# Side-chain changes in a minibinder against a BrnT family toxin

The target was a bacterial BrnT family toxin.

Target sequence: MGLEKAFQCEITISLGVKEKLLKKHNIEVWEIEEAIYDDPYAFSIAHRDCYFIYGKAFSGRYLLILVRVLSPEETSKLGFKPGTNVIKIITARDMNKKQRKIYNKRRGIN

Starting minibinder sequence: NDRELELDFILVAISKLKDKLDKGEDAPLDPMIMIASSAADDANSEFMESLNKKLRRLKNEEGQKYLNKKQIKEIIKDLEKRKKELQ

Backbone model:
Amino acid sequence: MGLEKAFQCEITISLGVKEKLLKKHNIEVWEIEEAIYDDPYAFSIAHRDCYFIYGKAFSGRYLLILVRVLSPEETSKLGFKPGTNVIKIITARDMNKKQRKIYNKRRGIN
Amino acid sequence: NDRELELDFILVAISKLKDKLDKGEDAPLDPMIMIASSAADDANSEFMESLNKKLRRLKNEEGQKYLNKKQIKEIIKDLEKRKKELQ
């Protein structure tokens, strides 16, 4: 339900964040994309324009992804077509035990 | 860059706390610790490390699980001040 809007969004991630995610957390951009776009059980918790996305990569890796929905001004400066919803990836982490339990319970996995 | 990334984390923290304040709810401490520690690590932010340490003391030494409205307002004030410094 919450990811219906994320499915309609373009993703942006800065080079610096890509490098930090890989170097510090061993997380590839394609794992983030899989968790957001390709996990049918992914969900998010919204706080105004910010989302905490819970999703799994194809490898089975549990990811928590923090994003900000960009303002129209921010999206225009990045060259996106007017009306495009853009989410900016701030960081991603492996889910801790509590977060995985929440995800599995929502998915119905015991 | 670290400055831009720290600003993004600050905006996330403010958005979460203001959402809770608007709804009249206390804020769970663990998500705030995760935001602060992530910002300290990823953006090399001394400000967010200081916030992280404060939040961890509340959790570990006082057994606190939620920030009350007064604490939420105080943290938002500190975050807004830091936001101005980075812009």
């Amino acid at each position: 339900m919450g990811l219906e809007k994320a499915f309609q969004c373009e993703i942006t991630i800065s080079l610096g964040v890509k490098e930090k995610l890989l170097k510090k957390h061993n997380i590839e951009v394609w794992e983030i994309e899989e968790a957001i776009y390709d996990d049918p059980y992914a969900f998010s918790i919204a706080h105004r324009d910010c989302y905490f996305i819970y999703g799994k990569a194809f490898s089975g890796r549990y990811l928590l992804i923090l994003v900000r929905v960009l303002s129209p001004e921010e999206t225009s400066k990045l060259g996106f077509k007017p009306g495009t919803n853009v989410i900016k990836i701030i960081t991603a982490r492996d889910m801790n035990k509590k977060q995985r339990k929440i995800y599995n319970k929502r998915r119905g996995i015991n | 860059n670290d400055r831009e990334l720290e600003l993004d984390f600050i905006l996330v923290a403010i958005s979460k706390l203001k959402d809770k304040l608007d709804k009249g709810e206390d804020a769970p401490l663990d998500p705030m610790i995760m935001i602060a520690s992530s910002a300290a690590d990823d953006a090399n932010s001394e400000f967010m490390e200081s916030l992280n340490k404060k939040l961890r003391r509340l959790k570990n030494e006082e057994g606190q699980k939620y920030l009350n409205k007064k604490q939420i307002k105080e943290i938002i004030k500190d975050l807004e001040k830091r936001k101005k410094e980075l812009q």

All structures and effects on binding described here were predicted by computation, not measured.

## The middle of helix 1 and its surroundings

Round 1 introduced D8Y into the starting design. Binder Asp8 had formed salt bridges with target Arg68 and Lys88 and lain against Lys88 and Ile90. Predicted affinity was far lower, and the start remained the running best. The variant could not be placed reliably on the target, probably because a bulky, neutral ring could not replace a carboxylate between basic side chains.

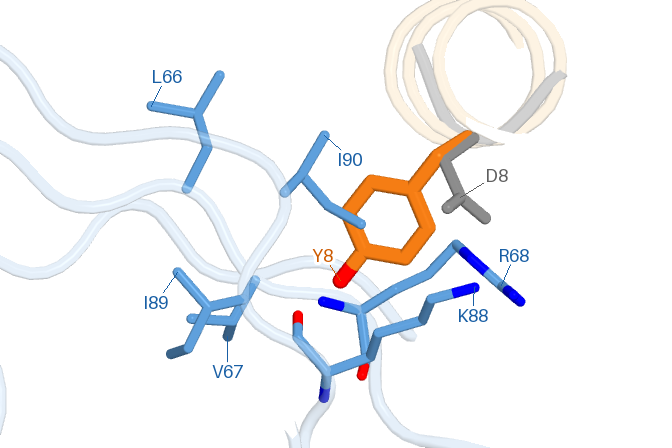
D8Y laid onto the earlier pose near target Arg68, Lys88 and Ile90, with the old side chain gray, the new one orange and target residues blue. These views use one predicted model apiece and draw its polar contacts as dashes; the discussion ignores those that don't recur across predictions.

Round 2 combined D8Y with K18Y and I35Y. Besides the Asp8 salt bridges, this involved binder Lys18, which touched target Arg48, and binder Ile35, which touched target Phe52. The variant was predicted to bind far more weakly and was dropped. Again no dependable pose emerged. D8Y alone had done as much, so little could be learned about its companions.

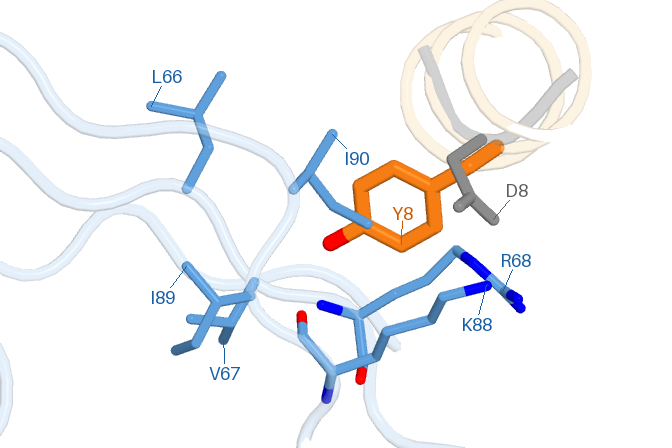
D8Y from the combined variant, overlaid on the earlier pose beside target Arg68 and Lys88.

Round 3 made F9Y, L11D and M34V. Binder Phe9 had rested on target Ile90 and Thr91, Leu11 on target Arg68, and Met34 on target Phe52 and Leu66. The set was predicted to weaken binding greatly and was rejected. The binder's placement became uncertain. Disturbing several nonpolar contacts at once was a plausible cause, but no single mutation could be blamed.

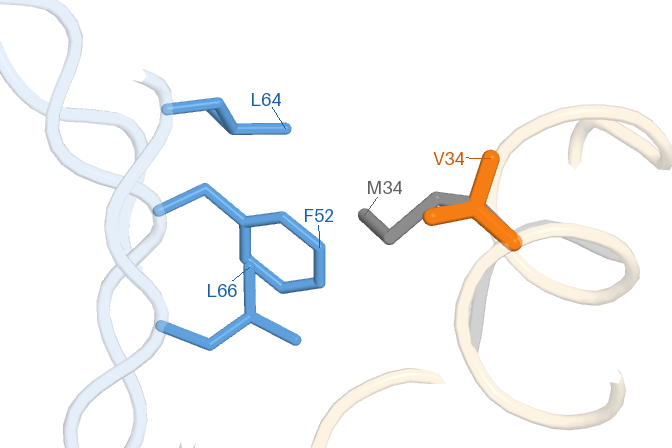
M34V superimposed on the earlier pose, with target Phe52, Leu64 and Leu66.

Round 4 brought together L11Q, V12M and D19N. Binder Leu11 had touched target Arg68, Val12 had met target Cys50 and Phe52, and Asp19 had hydrogen-bonded to target His47. Predicted affinity was much lower, leaving the start in place. Gln11 still touched Arg68 and Met12 lay against target Cys50 and Leu66, but Asn19 only grazed His47 and its neighbors. The lost hydrogen bond and the longer side chain at position 12 may both have contributed.

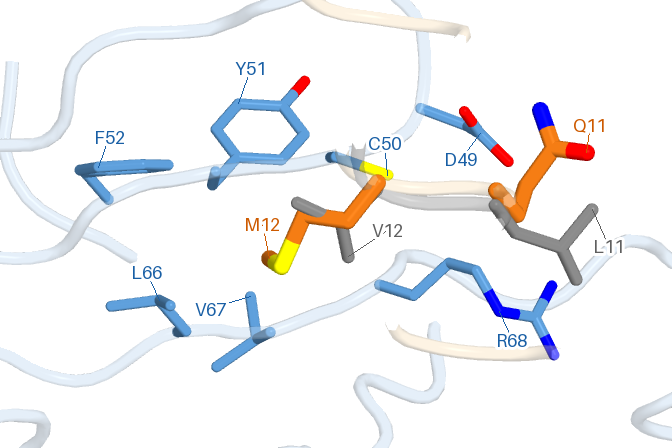
V12M and L11Q near target Cys50, Phe52, Leu66 and Arg68.

## The target strands around Phe52 and His47

Round 5 tested M34F in helix 2, where the methionine had contacted target Phe52 and Leu66. This variant was predicted to bind more tightly and became the running best. Phe34 reached target Phe52, Leu64 and Arg93. Binder Phe9 and Val12 also gained contact with Leu66, although Val12 left Phe52. A broad, rigid ring probably covered this largely nonpolar surface better than a flexible methionine.

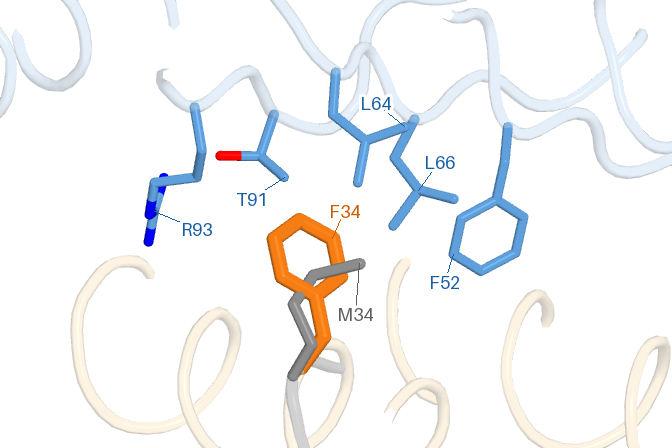
M34F among target Phe52, Leu64, Leu66 and Arg93.

Round 6 examined D19N alone, replacing the aspartate that hydrogen-bonded to target His47. Predicted affinity was lower, so Asp19 stayed. The asparagine still touched the histidine but made no hydrogen bond to it. Since the side chains are similar in size, the likely explanation was that a carboxylate accepted this bond more dependably than an amide.

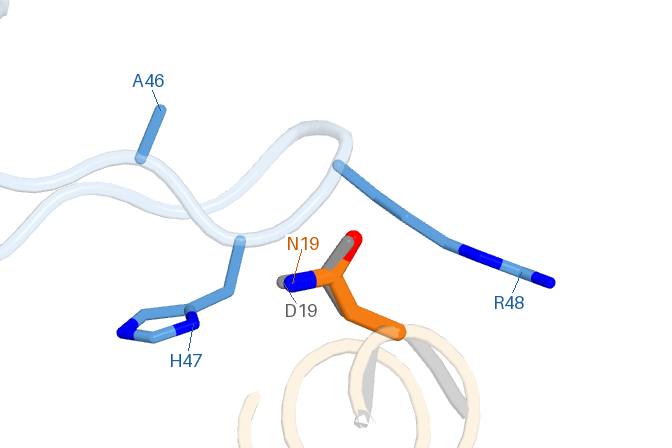
D19N beside target Ala46, His47 and Arg48.

In round 7, F34A replaced the ring that lay against target Phe52, Leu64 and Arg93. The mutation was predicted to weaken binding and was not kept. Ala34 scarcely reached Arg93, and a salt bridge from binder Asp30 to target Lys98 disappeared. Together with round 5, this suggested that the site favored a large hydrophobic side chain.

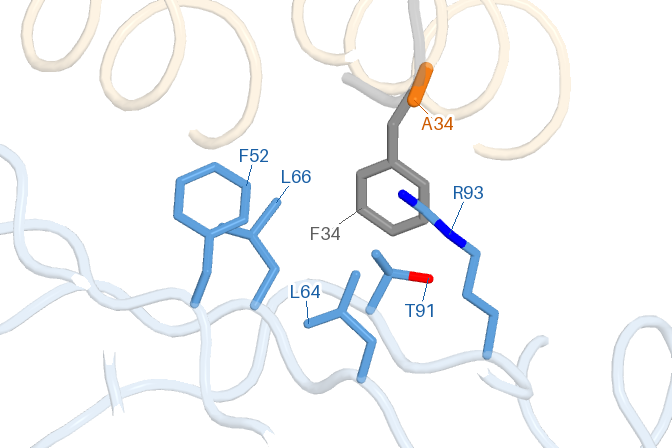
F34A facing target Phe52, Leu64 and Arg93.

## Helix 1 around the target's Arg48 loop

Round 8 made I14L at a binder position with no lasting target contact. Predicted affinity was essentially unchanged, and Ile14 was retained. Leucine did not engage the target either, which probably explained why this conservative exchange mattered so little.

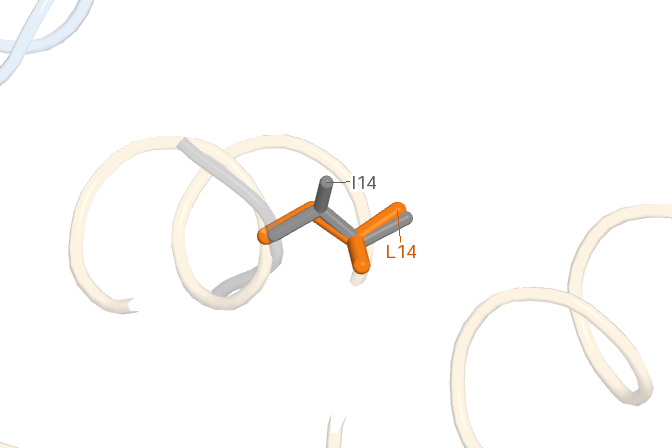
I14L, with no target residue near enough to be drawn.

Round 9 tried S15I. Binder Ser15 had hydrogen-bonded to target Asp49 and touched Cys50. The variant was predicted to bind far more weakly and was set aside. Ile15 contacted target Arg48 and Cys50 but had no hydroxyl to offer Asp49. Binder Lys18 left Arg48 and Asp19 lost its packing against target His47, although Phe34 gained target Thr91. The branched side chain seemed both to remove a polar bond and to crowd the loop.

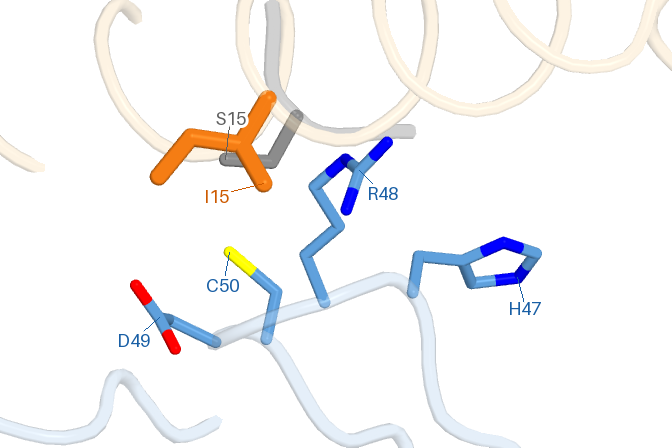
S15I next to target His47, Arg48, Asp49 and Cys50.

## Charged neighbors along helix 1

Round 10 applied D8M to the binder aspartate that paired with target Arg68 and Lys88. Predicted affinity was far lower, and Asp8 was kept. No trustworthy pose was obtained. Because flexible methionine fared like bulky tyrosine, the missing negative charge was a likelier cause than ring shape.

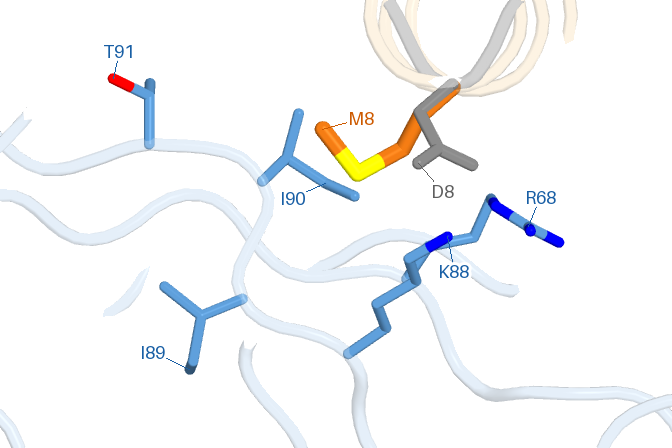
D8M laid onto the earlier pose near target Arg68, Lys88 and Ile90.

Round 11 introduced K18R, where the binder's lysine lay against the similarly charged target Arg48. Predicted binding hardly moved, and the running best stood. Arg18 kept both the contact and the closeness of positive charges, so the local chemistry was presumably little altered.

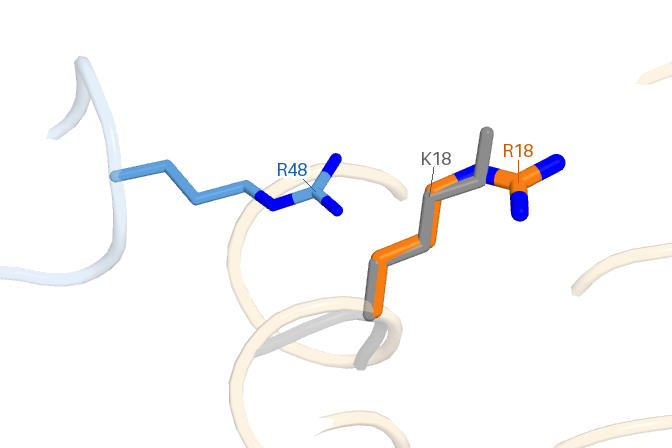
K18R alongside target Arg48.

Round 12 made L5E near the beginning of helix 1, where the leucine touched target Val17. Predicted affinity was higher, making this the running best. Glu5 preserved the Val17 contact while lying against target Lys20 and forming a salt bridge with it. That pairing apparently outweighed the loss of contacts between binder Phe9 and target Leu66, and between binder Phe34 and target Phe52.

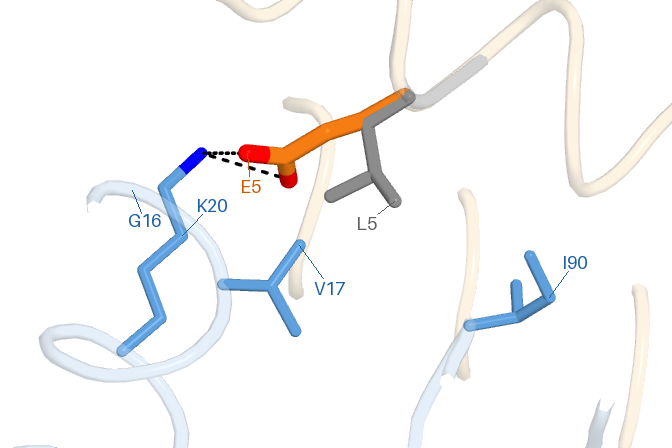
L5E near target Val17 and Lys20.

Round 13 combined the reversal E5L with L11K and K16V. Binder Glu5 had engaged target Val17 and Lys20, and Leu11 had touched target Arg68. Binder Lys16 had contacted target His47 and Phe52, hydrogen-bonding to the former. The combination was predicted to strengthen binding and was carried forward whole.

Leu5 kept only Val17. Lys11 formed a salt bridge with target Glu74 despite remaining against the positive Arg68, and Val16 touched His47 and Phe52 without the hydrogen bond. The contacts lost in round 12 returned, and binder Pro31 met Phe52. Since leucine had earlier ranked below glutamate at position 5, the gain probably came from L11K, K16V or both.

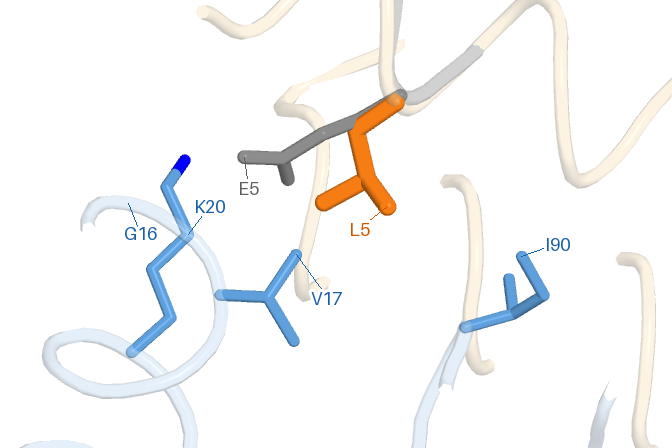
E5L near target Val17, Lys20 and Ile90.

Round 14 made D8V, V12E and D22Y. Binder Asp8 had paired with target Arg68 and Lys88, Val12 had touched target Cys50, Leu66 and Arg68, and Asp22 had paired with target Arg48. Predicted affinity was much lower, and the set was discarded. The binder adopted a different pose, with Val8 on target Gly16 and Val17, Glu12 bridging to Lys88, and Tyr22 lacking a stable partner. Glu12 may have partly taken over the role of Asp8, pulling the helix out of position.

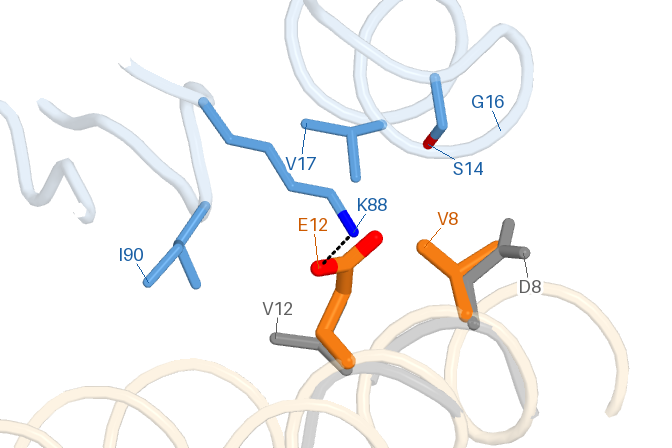
V12E and D8V near target Gly16, Val17 and Lys88, with the old binder laid onto the new pose.

## The surface from target His47 to Arg68

Round 15 tested K11Y, V16F and R56Q. Binder Lys11 had contacted target Arg68 and Glu74, Val16 had met target His47 and Phe52, and Arg56 in helix 3 had no persistent target partner. Predicted affinity was about the same, so none was adopted. Tyr11 gave up the salt bridge but hydrogen-bonded to target Asp49 and touched Cys50 and Arg68, while Phe16 touched only His47. Binder Ser15 lost its bond to Asp49, and Val12 left Arg68. Gains and losses may have canceled.

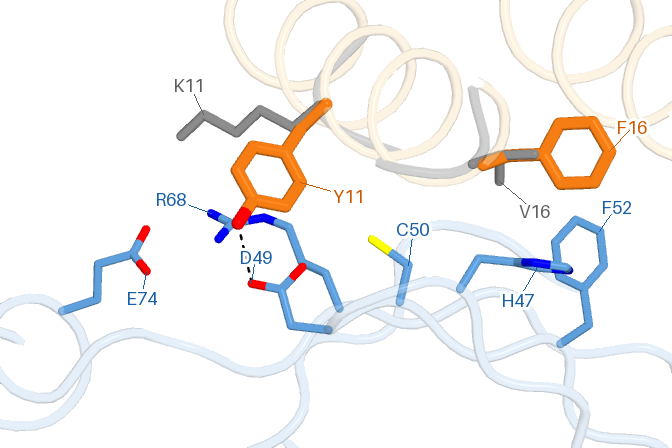
K11Y and V16F with target His47, Asp49, Phe52, Arg68 and Glu74.

In round 16, K18E reversed the charge of the lysine lying against target Arg48. The variant was predicted to bind about as tightly as the running best, which kept Lys18. Glu18 did form a salt bridge with Arg48, so the contacts alone did not explain the result. Possibly the cost of shedding water offset the attraction.

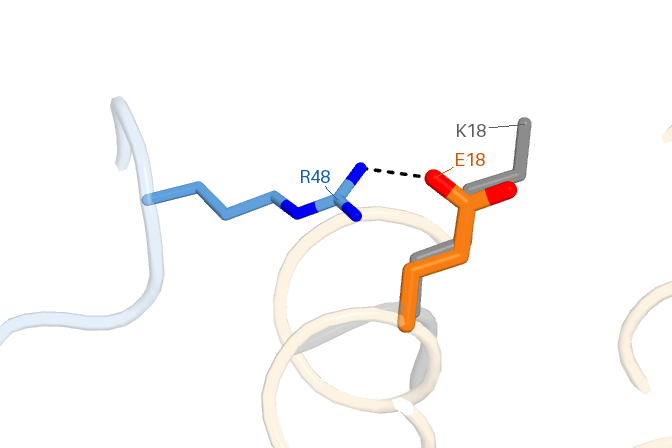
K18E opposite target Arg48.

Round 17 combined E4K, V12G and D19N. In the running best, Glu4 had no consistent target contact, Val12 touched target Cys50, Leu66 and Arg68, and Asp19 hydrogen-bonded to target His47. Predicted binding changed little, and the mutations were not retained. Lys4 found no partner, Gly12 only brushed the target, and binder Ser15 lost contact with Cys50. Unlike in round 6, Asn19 kept the His47 bond and also touched target Arg48. This may have helped, but why the lost packing cost so little was unclear.

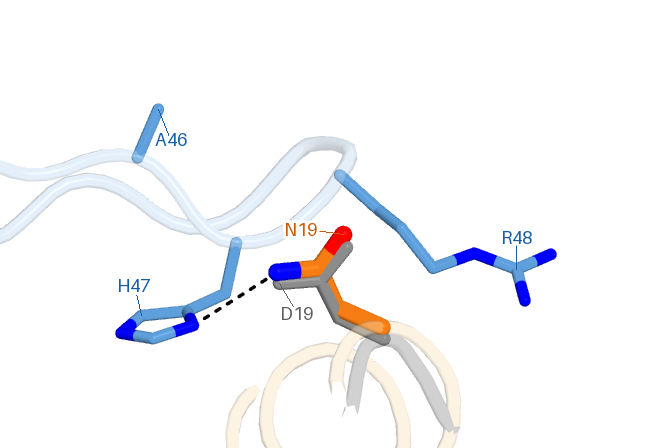
D19N from the combined variant, near target Ala46, His47 and Arg48.

Round 18 introduced P31E in helix 2, where the proline rested on target Phe52. There was no appreciable change in predicted affinity, and Pro31 stayed. Glu31 maintained that contact and added a hydrogen bond to target His47, a gain perhaps balanced by the cost of restraining a flexible side chain.

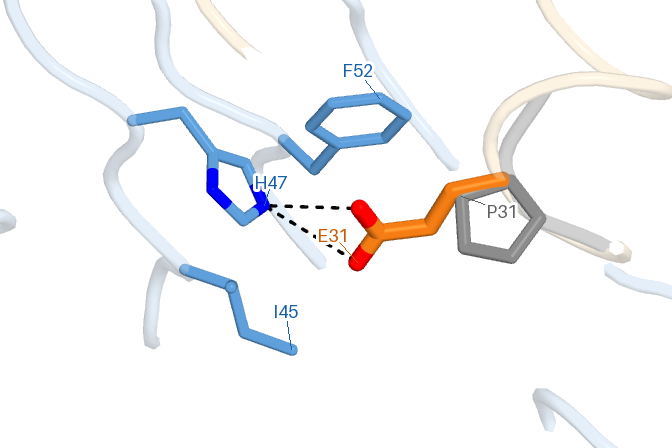
P31E beside target Ile45, His47 and Phe52.

Round 19 made V12I, enlarging the valine that touched target Cys50, Leu66 and Arg68. Predicted affinity remained similar, and the running best was unchanged. Ile12 additionally reached target Ile90, but binder Phe9 lost Leu66 and Phe34 lost target Phe52. The extra carbon seemed merely to redistribute the packing.

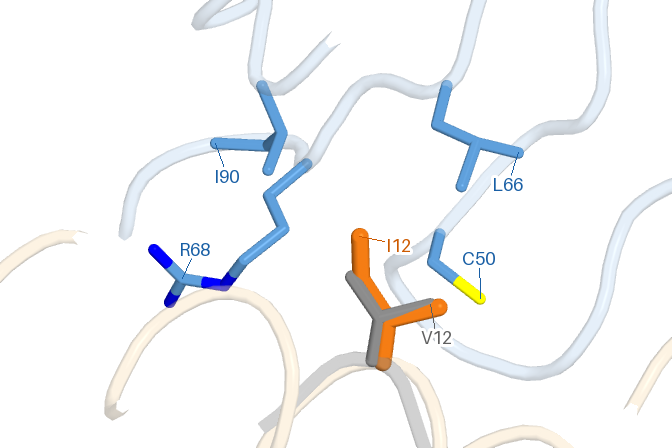
V12I among target Cys50, Leu66, Arg68 and Ile90.

## The interface as a whole

The best design overall came from round 13 and differed from the start by L11K, K16V and M34F. It was predicted to bind far more tightly than the start, with a confidently modelled interface.

Final minibinder sequence: NDRELELDFIKVAISVLKDKLDKGEDAPLDPMIFIASSAADDANSEFMESLNKKLRRLKNEEGQKYLNKKQIKEIIKDLEKRKKELQ

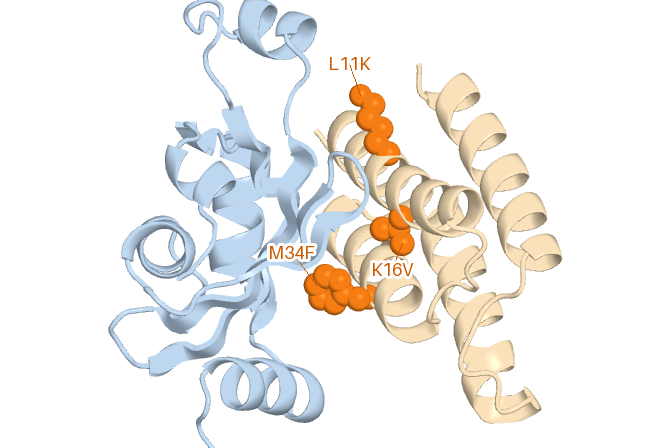
The final complex, with the target pale blue, the binder pale orange and side chains that differ from the start as orange spheres.

The predictions favored a binder that combined hydrophobic packing on the target's strands with specific polar anchors. Binder position 8 called for aspartate between target Arg68 and Lys88, position 15 for a small serine beside target Asp49, and position 19 for a hydrogen bond to target His47, most dependably from aspartate. At position 34, phenylalanine ranked above methionine and alanine against target Phe52, Leu64 and Arg93. Binder Phe9 and Ile35 added nonpolar contacts, and Asp2, Asp22, Asp41 and Asp42 met basic target residues, although none was varied alone.

Binder Lys11 and Val16 were favored together, and glutamate at position 5 was favored in the one background tested. The single substitutions at binder positions 12, 14, 18 and 31 made little predicted difference, even when they added a salt bridge or hydrogen bond. The predictions argued most clearly against neutralizing position 8, placing a branched hydrophobic residue at 15, losing the hydrogen bond at 19 and trimming the ring at 34.